# Minibinder edits against an Asterias Ubc12-like enzyme

The target was a NEDD8-conjugating enzyme Ubc12-like protein from Asterias, or possibly one domain of it. Its site comprised a helical face running from Thr12 to Val26, together with Trp42, Glu44, Ser45 and Leu47.

Target sequence: MAIVGNKDRPTTATSRSLAKDFHRLVKNISGMSGGQARLVSWDESDLKKGIVVSVVPDTGLYKDGEFIFAISCNSKYPNQAPNVNCRTFVYHPNIDAIDSEGDICLNLLDDGYWSSNMTLEDVVQGILFLMHNPNLEDPLCVLFSPEMDAQDFAENVRMSLDGGMVEGYHFEKNRVKDILKGHVDEPQLPSGGRVDEAMAPSELDGSANKNKNERRKMEVSEGGVGDLVGAGVDFTKS

Starting binder, 77 residues: MRSSSELQSEATKLYGEILEAYFDDDITLEELLERKEEFEELVEEKGEDDDDEVNAQIDFMPRFLNYMARFLEAESQ

Predicted complex (target, then binder):
């Protein structure tokens, strides 16, 4: 039903604003992330319910791991921040894989820091920042403490991505190269393996080149001015 | 006969026009469906591209047009 005075209805205005921000995200996600992020899926009946992105950091402790994030919004977007959860079982101080279903601690999403002129692109950039800058000083996840030795932390992250036991929890192997190969002699696929190119099931047989080819044809990426406005904003702390 | 590149450019332009009208609240469901049909005819005439990125974009666009049409249909109820 078209609602009389629809400009005043929060859900109608929110839906068009979200749809615009979503389309801009799809257009720019590869370019703005240097190929580290991609759209996995979206709820084609109700965009607020789910936008799913993949993040594969190209440097740092989480390099080459694939981490799946679900973004959902309520009817007040962009006046209220989206909700973001990590679907990948990950060893990360600011992602609570233990006591929640992947709640993340990202300051950008807090009411005091979120601004109605922020977009889904800012959310994805915040997620990328979080994966490159894990913060042990105020951990969300109970497995971590500020007193944890930095070398032990780094080794635990490495062990978790290679697959194995870390702090009493099993972590499935999570390296994009190993997952995308689809080798029979690699029997363990991480939970993220189910989302290995969920849009393209054939991705298991070495389709990494395919993702890179998609960046070469960037004629639809001419975006709004100021897409790169993340000038030193710290997404993990106030 | 238009080339594959000319068809892609025309389809992309039409898609962008539909998007702008939708985001500006300047398109009705009937107009959207008519324009979507025009878009689909261009894509059908063009056929598959050698560039996988182009094919992925052309796969996404009609799904987003369907989303927009579904939203407008729901508003009219």
């Amino acid at each position: 039903m078209a609602i009389v005075g629809n400009k005043d209805r929060p859900t109608t205005a929110t839906s068009r604003s979200l749809a615009k921000d979503f389309h801009r995200l799809v257009k720019n996600i590869s370019g703005m992330s240097g190929g580290q992020a991609r759209l996995v899926s979206w709820d084609e009946s109700d965009l607020k319910k789910g936008i799913v992105v993949s993040v594969v950091p190209d440097t740092g402790l989480y390099k080459d791991g694939e981490f799946i994030f679900a973004i959902s919004c309520n009817s007040k977007y962009p006046n209220q921040a989206p909700n973001v959860n990590c679907r990948t079982f990950v060893y990360h101080p600011n992602i609570d894989a233990i006591d929640s279903e992947g709640d993340i601690c990202l300051n950008l999403l807090d009411d005091g820091y979120w601004s109605s002129n922020m977009t889904l692109e800012d959310v994805v950039q915040g997620i990328l920042f979080l994966m490159h800058n894990p913060n042990l000083e105020d951990p969300l996840c109970v497995l971590f403490s500020p007193e944890m030795d930095a070398q032990d932390f780094a080794e635990n992250v490495r062990m978790s991505l290679d697959g194995g036991m870390v702090e009493g929890y099993h972590f499935e192997k999570n390296r994009v190269k190993d997952i995308l190969k689809g080798h029979v002699d690699e029997p363990q696929l991480p939970s993220g393996g189910r989302v290995d190119e969920a849009m393209a099931p054939s991705e298991l047989d070495g389709s990494a080149n395919k993702n890179k080819n998609e960046r070469r044809k960037m004629e639809v990426s001419e975006g709004g001015v100021g897409d790169l406005v993340g000038a030193g904003v710290d997404f993990t702390k106030s | 006969m238009r080339s594959s590149s000319e068809l892609q450019s025309e389809a992309t332009k039409l898609y962008g026009e539909i998007l702008e009208a939708y985001f500006d609240d300047d398109i009705t469901l009937e107009e959207l469906l008519e324009r979507k049909e025009e878009f689909e005819e261009l894509v059908e005439e063009k056929g598959e591209d050698d560039d996988d990125e182009v094919n992925a974009q052309i796969d996404f666009m009609p799904r987003f047009l369907n989303y927009m049409a579904r939203f407008l249909e729901a508003e009219s109820q």

All structures and binding changes were computed, not measured. Each step edited the binder and was compared with the running best, initially the starting design.

## Helix 3 and the aromatic contacts

Step 1 introduced E53P and Q77R, and the binder was predicted to bind the target far less readily. Neither Glu53 in helix 3 nor the terminal Gln77 had made a steady contact, yet the variant had no reliable pose. The contacts did not explain this, although proline can disturb a helix.

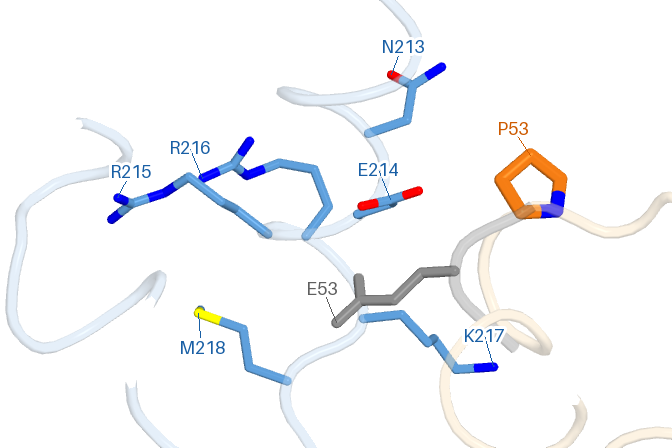
E53P is shown with target residues Asn213 to Met218, with the old side chain gray, the new one orange and the target's residues blue. Each close-up shows one of several predicted models, with close polar atoms joined by dashes; the text goes by what most predictions agree on, which may be fewer bonds.

With Y15F and F60L in place in step 2, predicted binding was much weaker than for the running best. Binder Tyr15, in helix 1, had lain against and hydrogen-bonded to target His23. Phe60, in helix 3, had rested on target Phe22, His23, Val26 and Trp42. The variant found no dependable placement, possibly through loss of the hydroxyl, the aromatic ring or both.

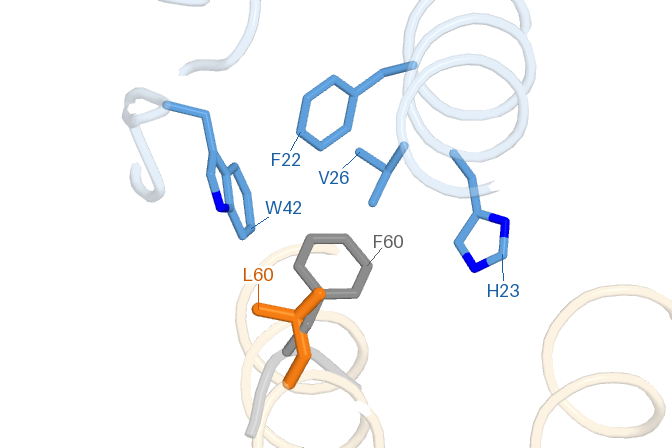
F60L is shown with target Phe22, His23, Val26 and Trp42.

In step 3, the E53Q and F64Y variant's computed affinity declined sharply. Binder Phe64, in helix 3, had nestled among target Ala19, Phe22, His23 and Trp42, and the variant could not be placed with confidence. A hydroxyl may be costly in this largely nonpolar patch, though a role for Glu53 was not excluded.

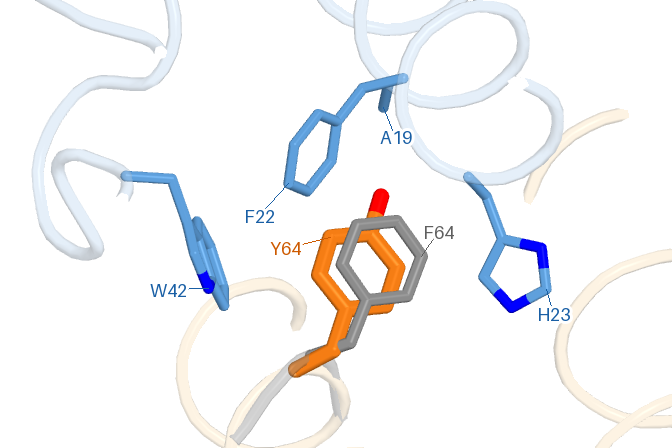
F64Y is shown with target Ala19, Phe22, His23 and Trp42.

## The margins of the site

Step 4 brought T12A and D52P, and the binder was predicted to bind more readily. Neither original residue had a steady target contact. In the new, different pose, binder Ala12 in helix 1 met target Phe235, while Pro52 remained clear of the target. Alanine favors helices and proline can suit the start of one, here helix 3, but their contributions were not separated. Both edits were carried forward.

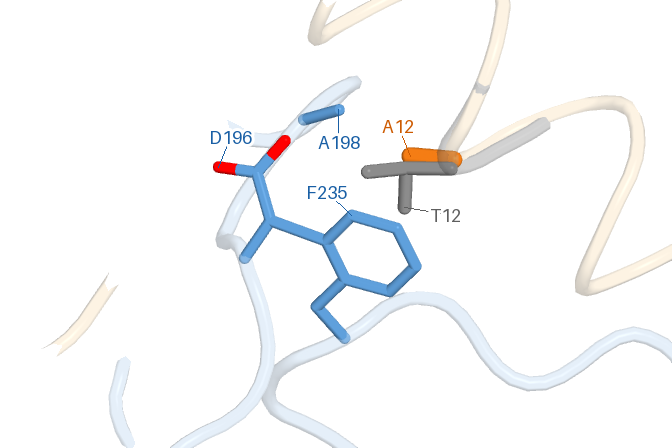
T12A is shown with target Asp196, Ala198 and Phe235.

With E30D and Y67F in place in step 5, modelled binding was weaker than for the running best. Binder position 30, in helix 2, had no steady contact before or after. Phe67 in helix 3 kept the tyrosine's contacts with target Trp42 and Leu47 and added Ala19, in a different pose. The contacts gave no clear reason for the decline.

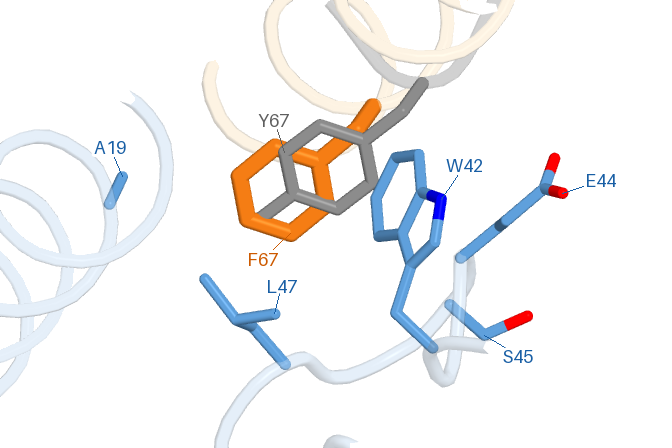
Y67F is shown with target Ala19, Trp42, Glu44, Ser45 and Leu47.

In silico, the affinity of step 6's R63T and E75K variant declined. In helix 3, Arg63 had formed a salt bridge with target Glu44, while Glu75 had paired with target Arg16 and hydrogen-bonded to target Thr12. The binder took another pose, with Thr63 grazing target Gln125 and Lys75 against target Tyr113. Removing one complementary charge and reversing another probably loosened its hold on the original site.

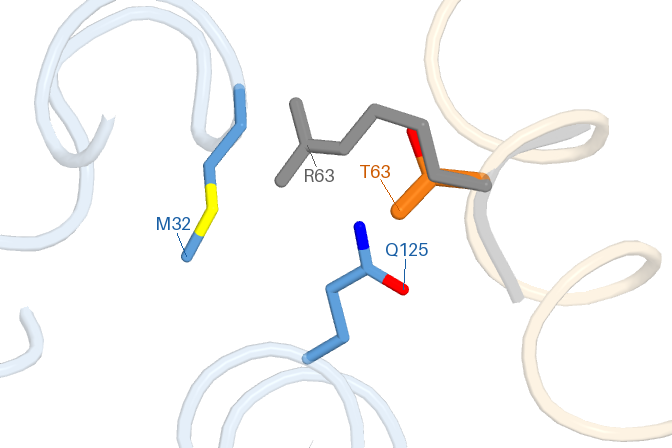
R63T is shown with target Met32 and Gln125.

## The face around target Ala19 and His23

Step 7 introduced F23M and A56P, and the binder was expected to bind far less readily. Binder Phe23, in helix 1, had covered target Ala19 and Lys20, whereas Ala56 had only brushed target Gly192. No reliable pose emerged. Flexible methionine may have replaced the ring poorly, or proline may have distorted helix 3.

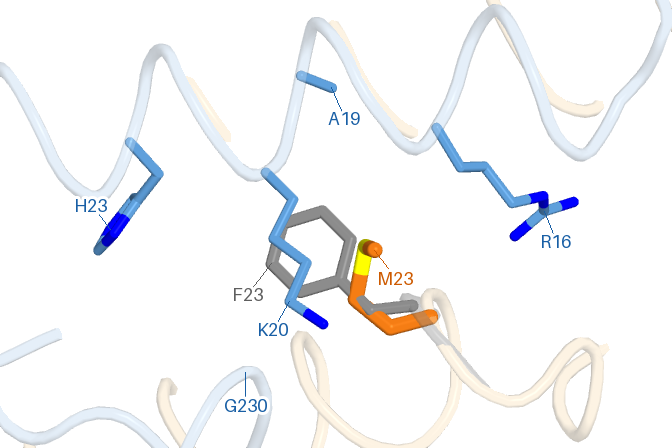
F23M is shown with target Arg16, Ala19, Lys20, His23 and Gly230.

With F23Q and F60I in place in step 8, predicted binding was much weaker. Both positions left their former partners: binder Gln23 lay against target Asn135, and Ile60 made only glancing contact with target Gln36. The different pose suggested that one or both aromatic rings had anchored the binder.

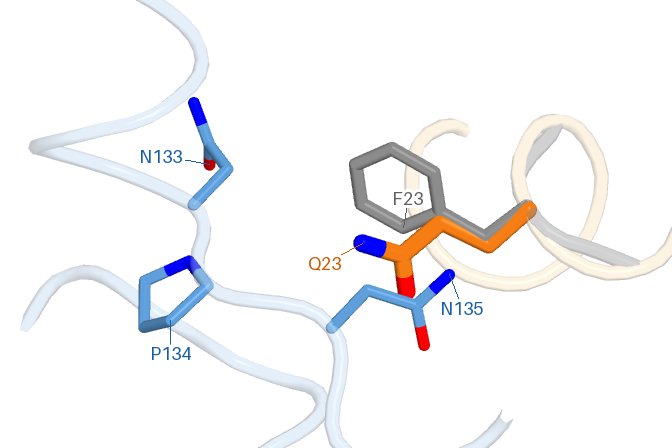
F23Q is shown with target Asn133, Pro134 and Asn135.

In step 9, the G16Y and R70K variant's computed affinity was on par with the running best. Binder Gly16 in helix 1 had lacked a steady contact, whereas Tyr16 reached target His23. In helix 3, Lys70 only skimmed target Glu44, whose backbone Arg70 had hydrogen-bonded. The pose shifted, and binder Phe60 gained contact with target Leu39. Gains and losses may have cancelled, and neither edit was kept.

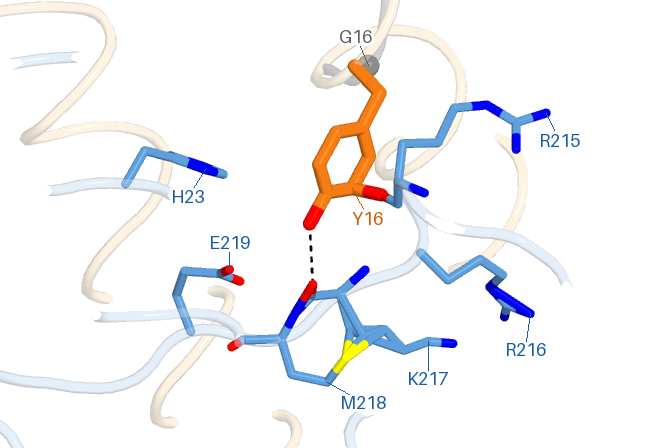
G16Y is shown with target His23 and Arg215 to Glu219.

Step 10 combined F23Y and F64L, and the binder was predicted to bind far less readily. The two phenylalanines had flanked target Ala19, and without them no dependable pose was found. Tyrosine added a polar group and leucine removed a flat ring, either of which could have spoiled the fit.

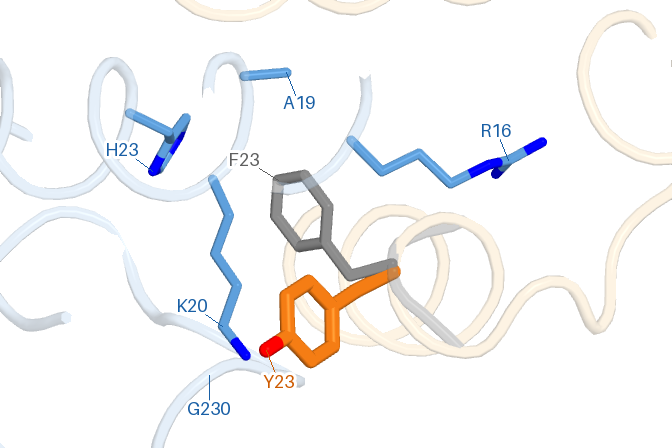
F23Y is shown with target Arg16, Ala19, Lys20, His23 and Gly230.

With Q57D and F60K in place in step 11, modelled binding was much weaker. Binder Gln57, in helix 3, had lightly contacted target Val195 and Phe235. The variant had no trustworthy placement. Lysine was an unlikely match for the nonpolar patch under Phe60, and the earlier leucine and isoleucine variants suggested that hydrophobicity alone was also insufficient.

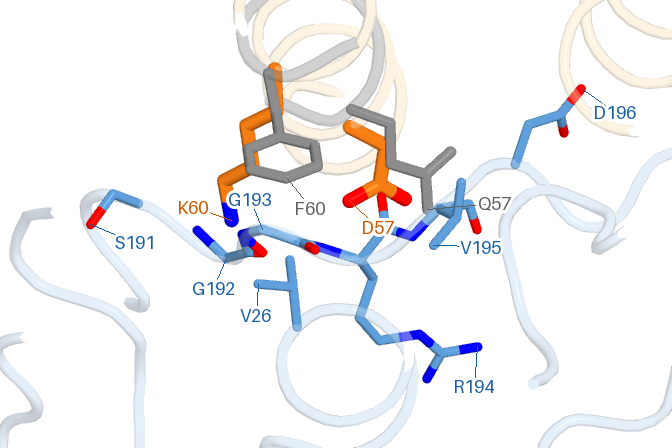
F60K and Q57D are shown with target Val26 and Ser191 to Asp196.

## Around target Arg16

In silico, the affinity of step 12's D25N and E75I variant declined. Both binder Asp25, in the loop after helix 1, and Glu75 had formed salt bridges with target Arg16. In a shifted pose, Asn25 still lay against and hydrogen-bonded to Arg16, while Ile75 only grazed target Arg9, Thr12 and Arg16. Leaving Arg16 with neither acidic partner was a plausible cause.

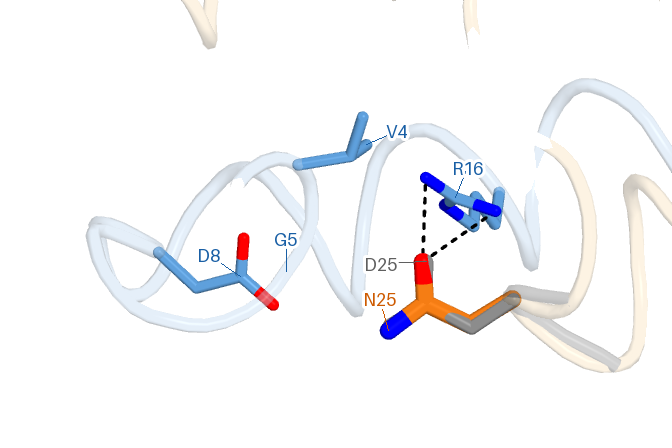
D25N is shown with target Val4, Gly5, Asp8 and Arg16.

Step 13 paired Y15F with D25N, and the binder was predicted to bind far less readily. Binder Phe15 stayed against target His23 without the hydrogen bond, and Asn25 held target Arg16 by a hydrogen bond alone. As the pose shifted, binder Phe60 lost target His23 and binder Met61 lost target Phe235. The larger decline than in step 12 pointed to the Tyr15 hydroxyl, without isolating it.

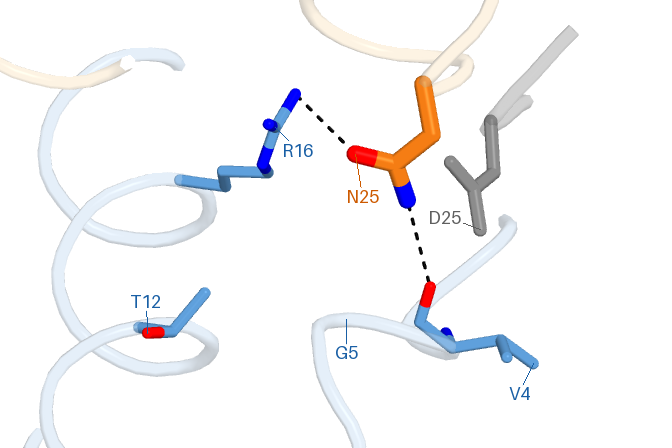
D25N is shown with target Val4, Gly5, Thr12 and Arg16.

With D25A and F71E in place in step 14, predicted binding was stronger than for the running best. In a shifted pose, binder Ala25 gave up the salt bridge and scarcely reached target Arg16. Glu71 in helix 3 made no steady contact, where Phe71 had rested on target Ser15. These losses did not explain the gain, but they suggested that Asp25 was dispensable while Glu75 still paired with Arg16. Both edits were carried forward.

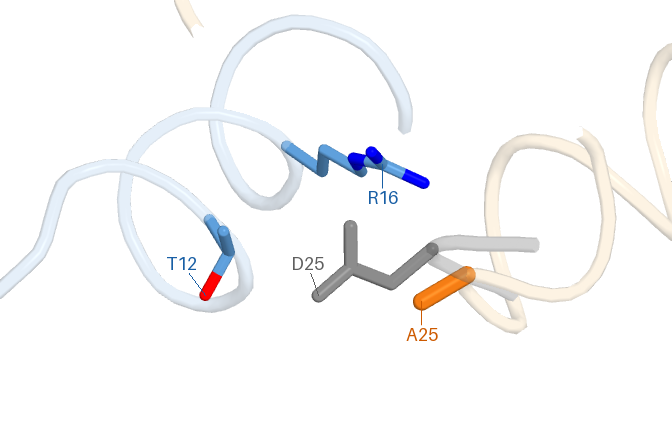
D25A is shown with target Thr12 and Arg16.

In step 15, the Y22W and F23Q variant's computed affinity declined sharply. Binder Trp22 in helix 1 kept the tyrosine's packing and backbone hydrogen bond with target Arg16 and added target Ala19. Binder Gln23 retained target Lys20 but lost Ala19, and the pose shifted. Loss of the Phe23 ring was a likely contributor, though the bulkier tryptophan may also have mattered.

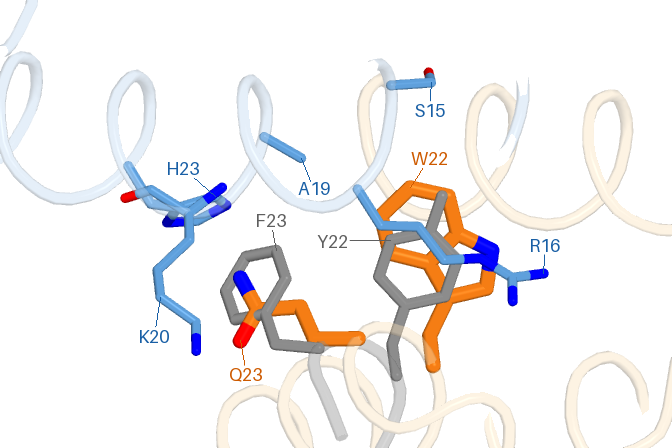
F23Q and Y22W are shown with target Ser15, Arg16, Ala19, Lys20 and His23.

## The final design and the target's preferences

The overall best came from step 14 and carried T12A, D25A, D52P and F71E. Its interface was modelled with confidence, and its predicted binding was far stronger than at the start.

Final binder: MRSSSELQSEAAKLYGEILEAYFDADITLEELLERKEEFEELVEEKGEDDDPEVNAQIDFMPRFLNYMARELEAESQ

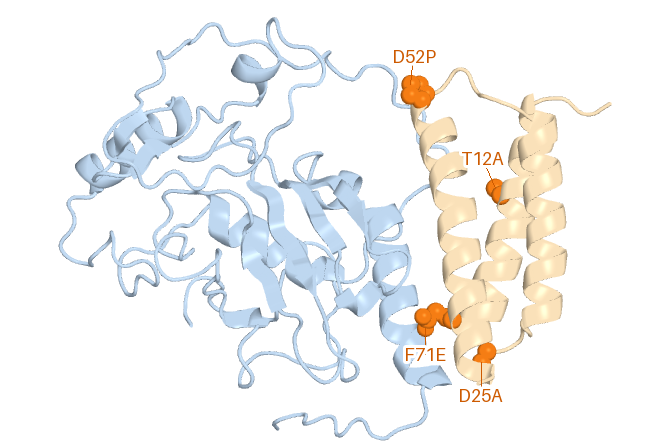
The final complex is shown with the target pale blue, the binder pale orange and the side chains that differ from the start as orange spheres.

Because edits came in pairs, preferences at single positions remained inferences. The predictions favored phenylalanine at binder positions 23, 60 and 64, covering target Ala19, Lys20, Phe22, His23, Val26 and Trp42. They also favored tyrosine at binder position 15 to hydrogen-bond with target His23, at 22 against target Arg16, and at 67 against target Trp42 and Leu47. Binder Leu19, which was never edited, also rested on His23.

Around this core, the predictions favored complementary charges, with binder Arg63 facing target Glu44 and binder Glu75 facing target Arg16. Binder Arg70 bonded to the Glu44 backbone, although a lysine variant fared comparably. The gains came from peripheral edits that left the core intact. The changes the predictions argued against were replacing the core phenylalanines, even conservatively, removing the Tyr15 hydroxyl, losing the charges at 63 and 75, and placing proline at 53 or 56 in helix 3.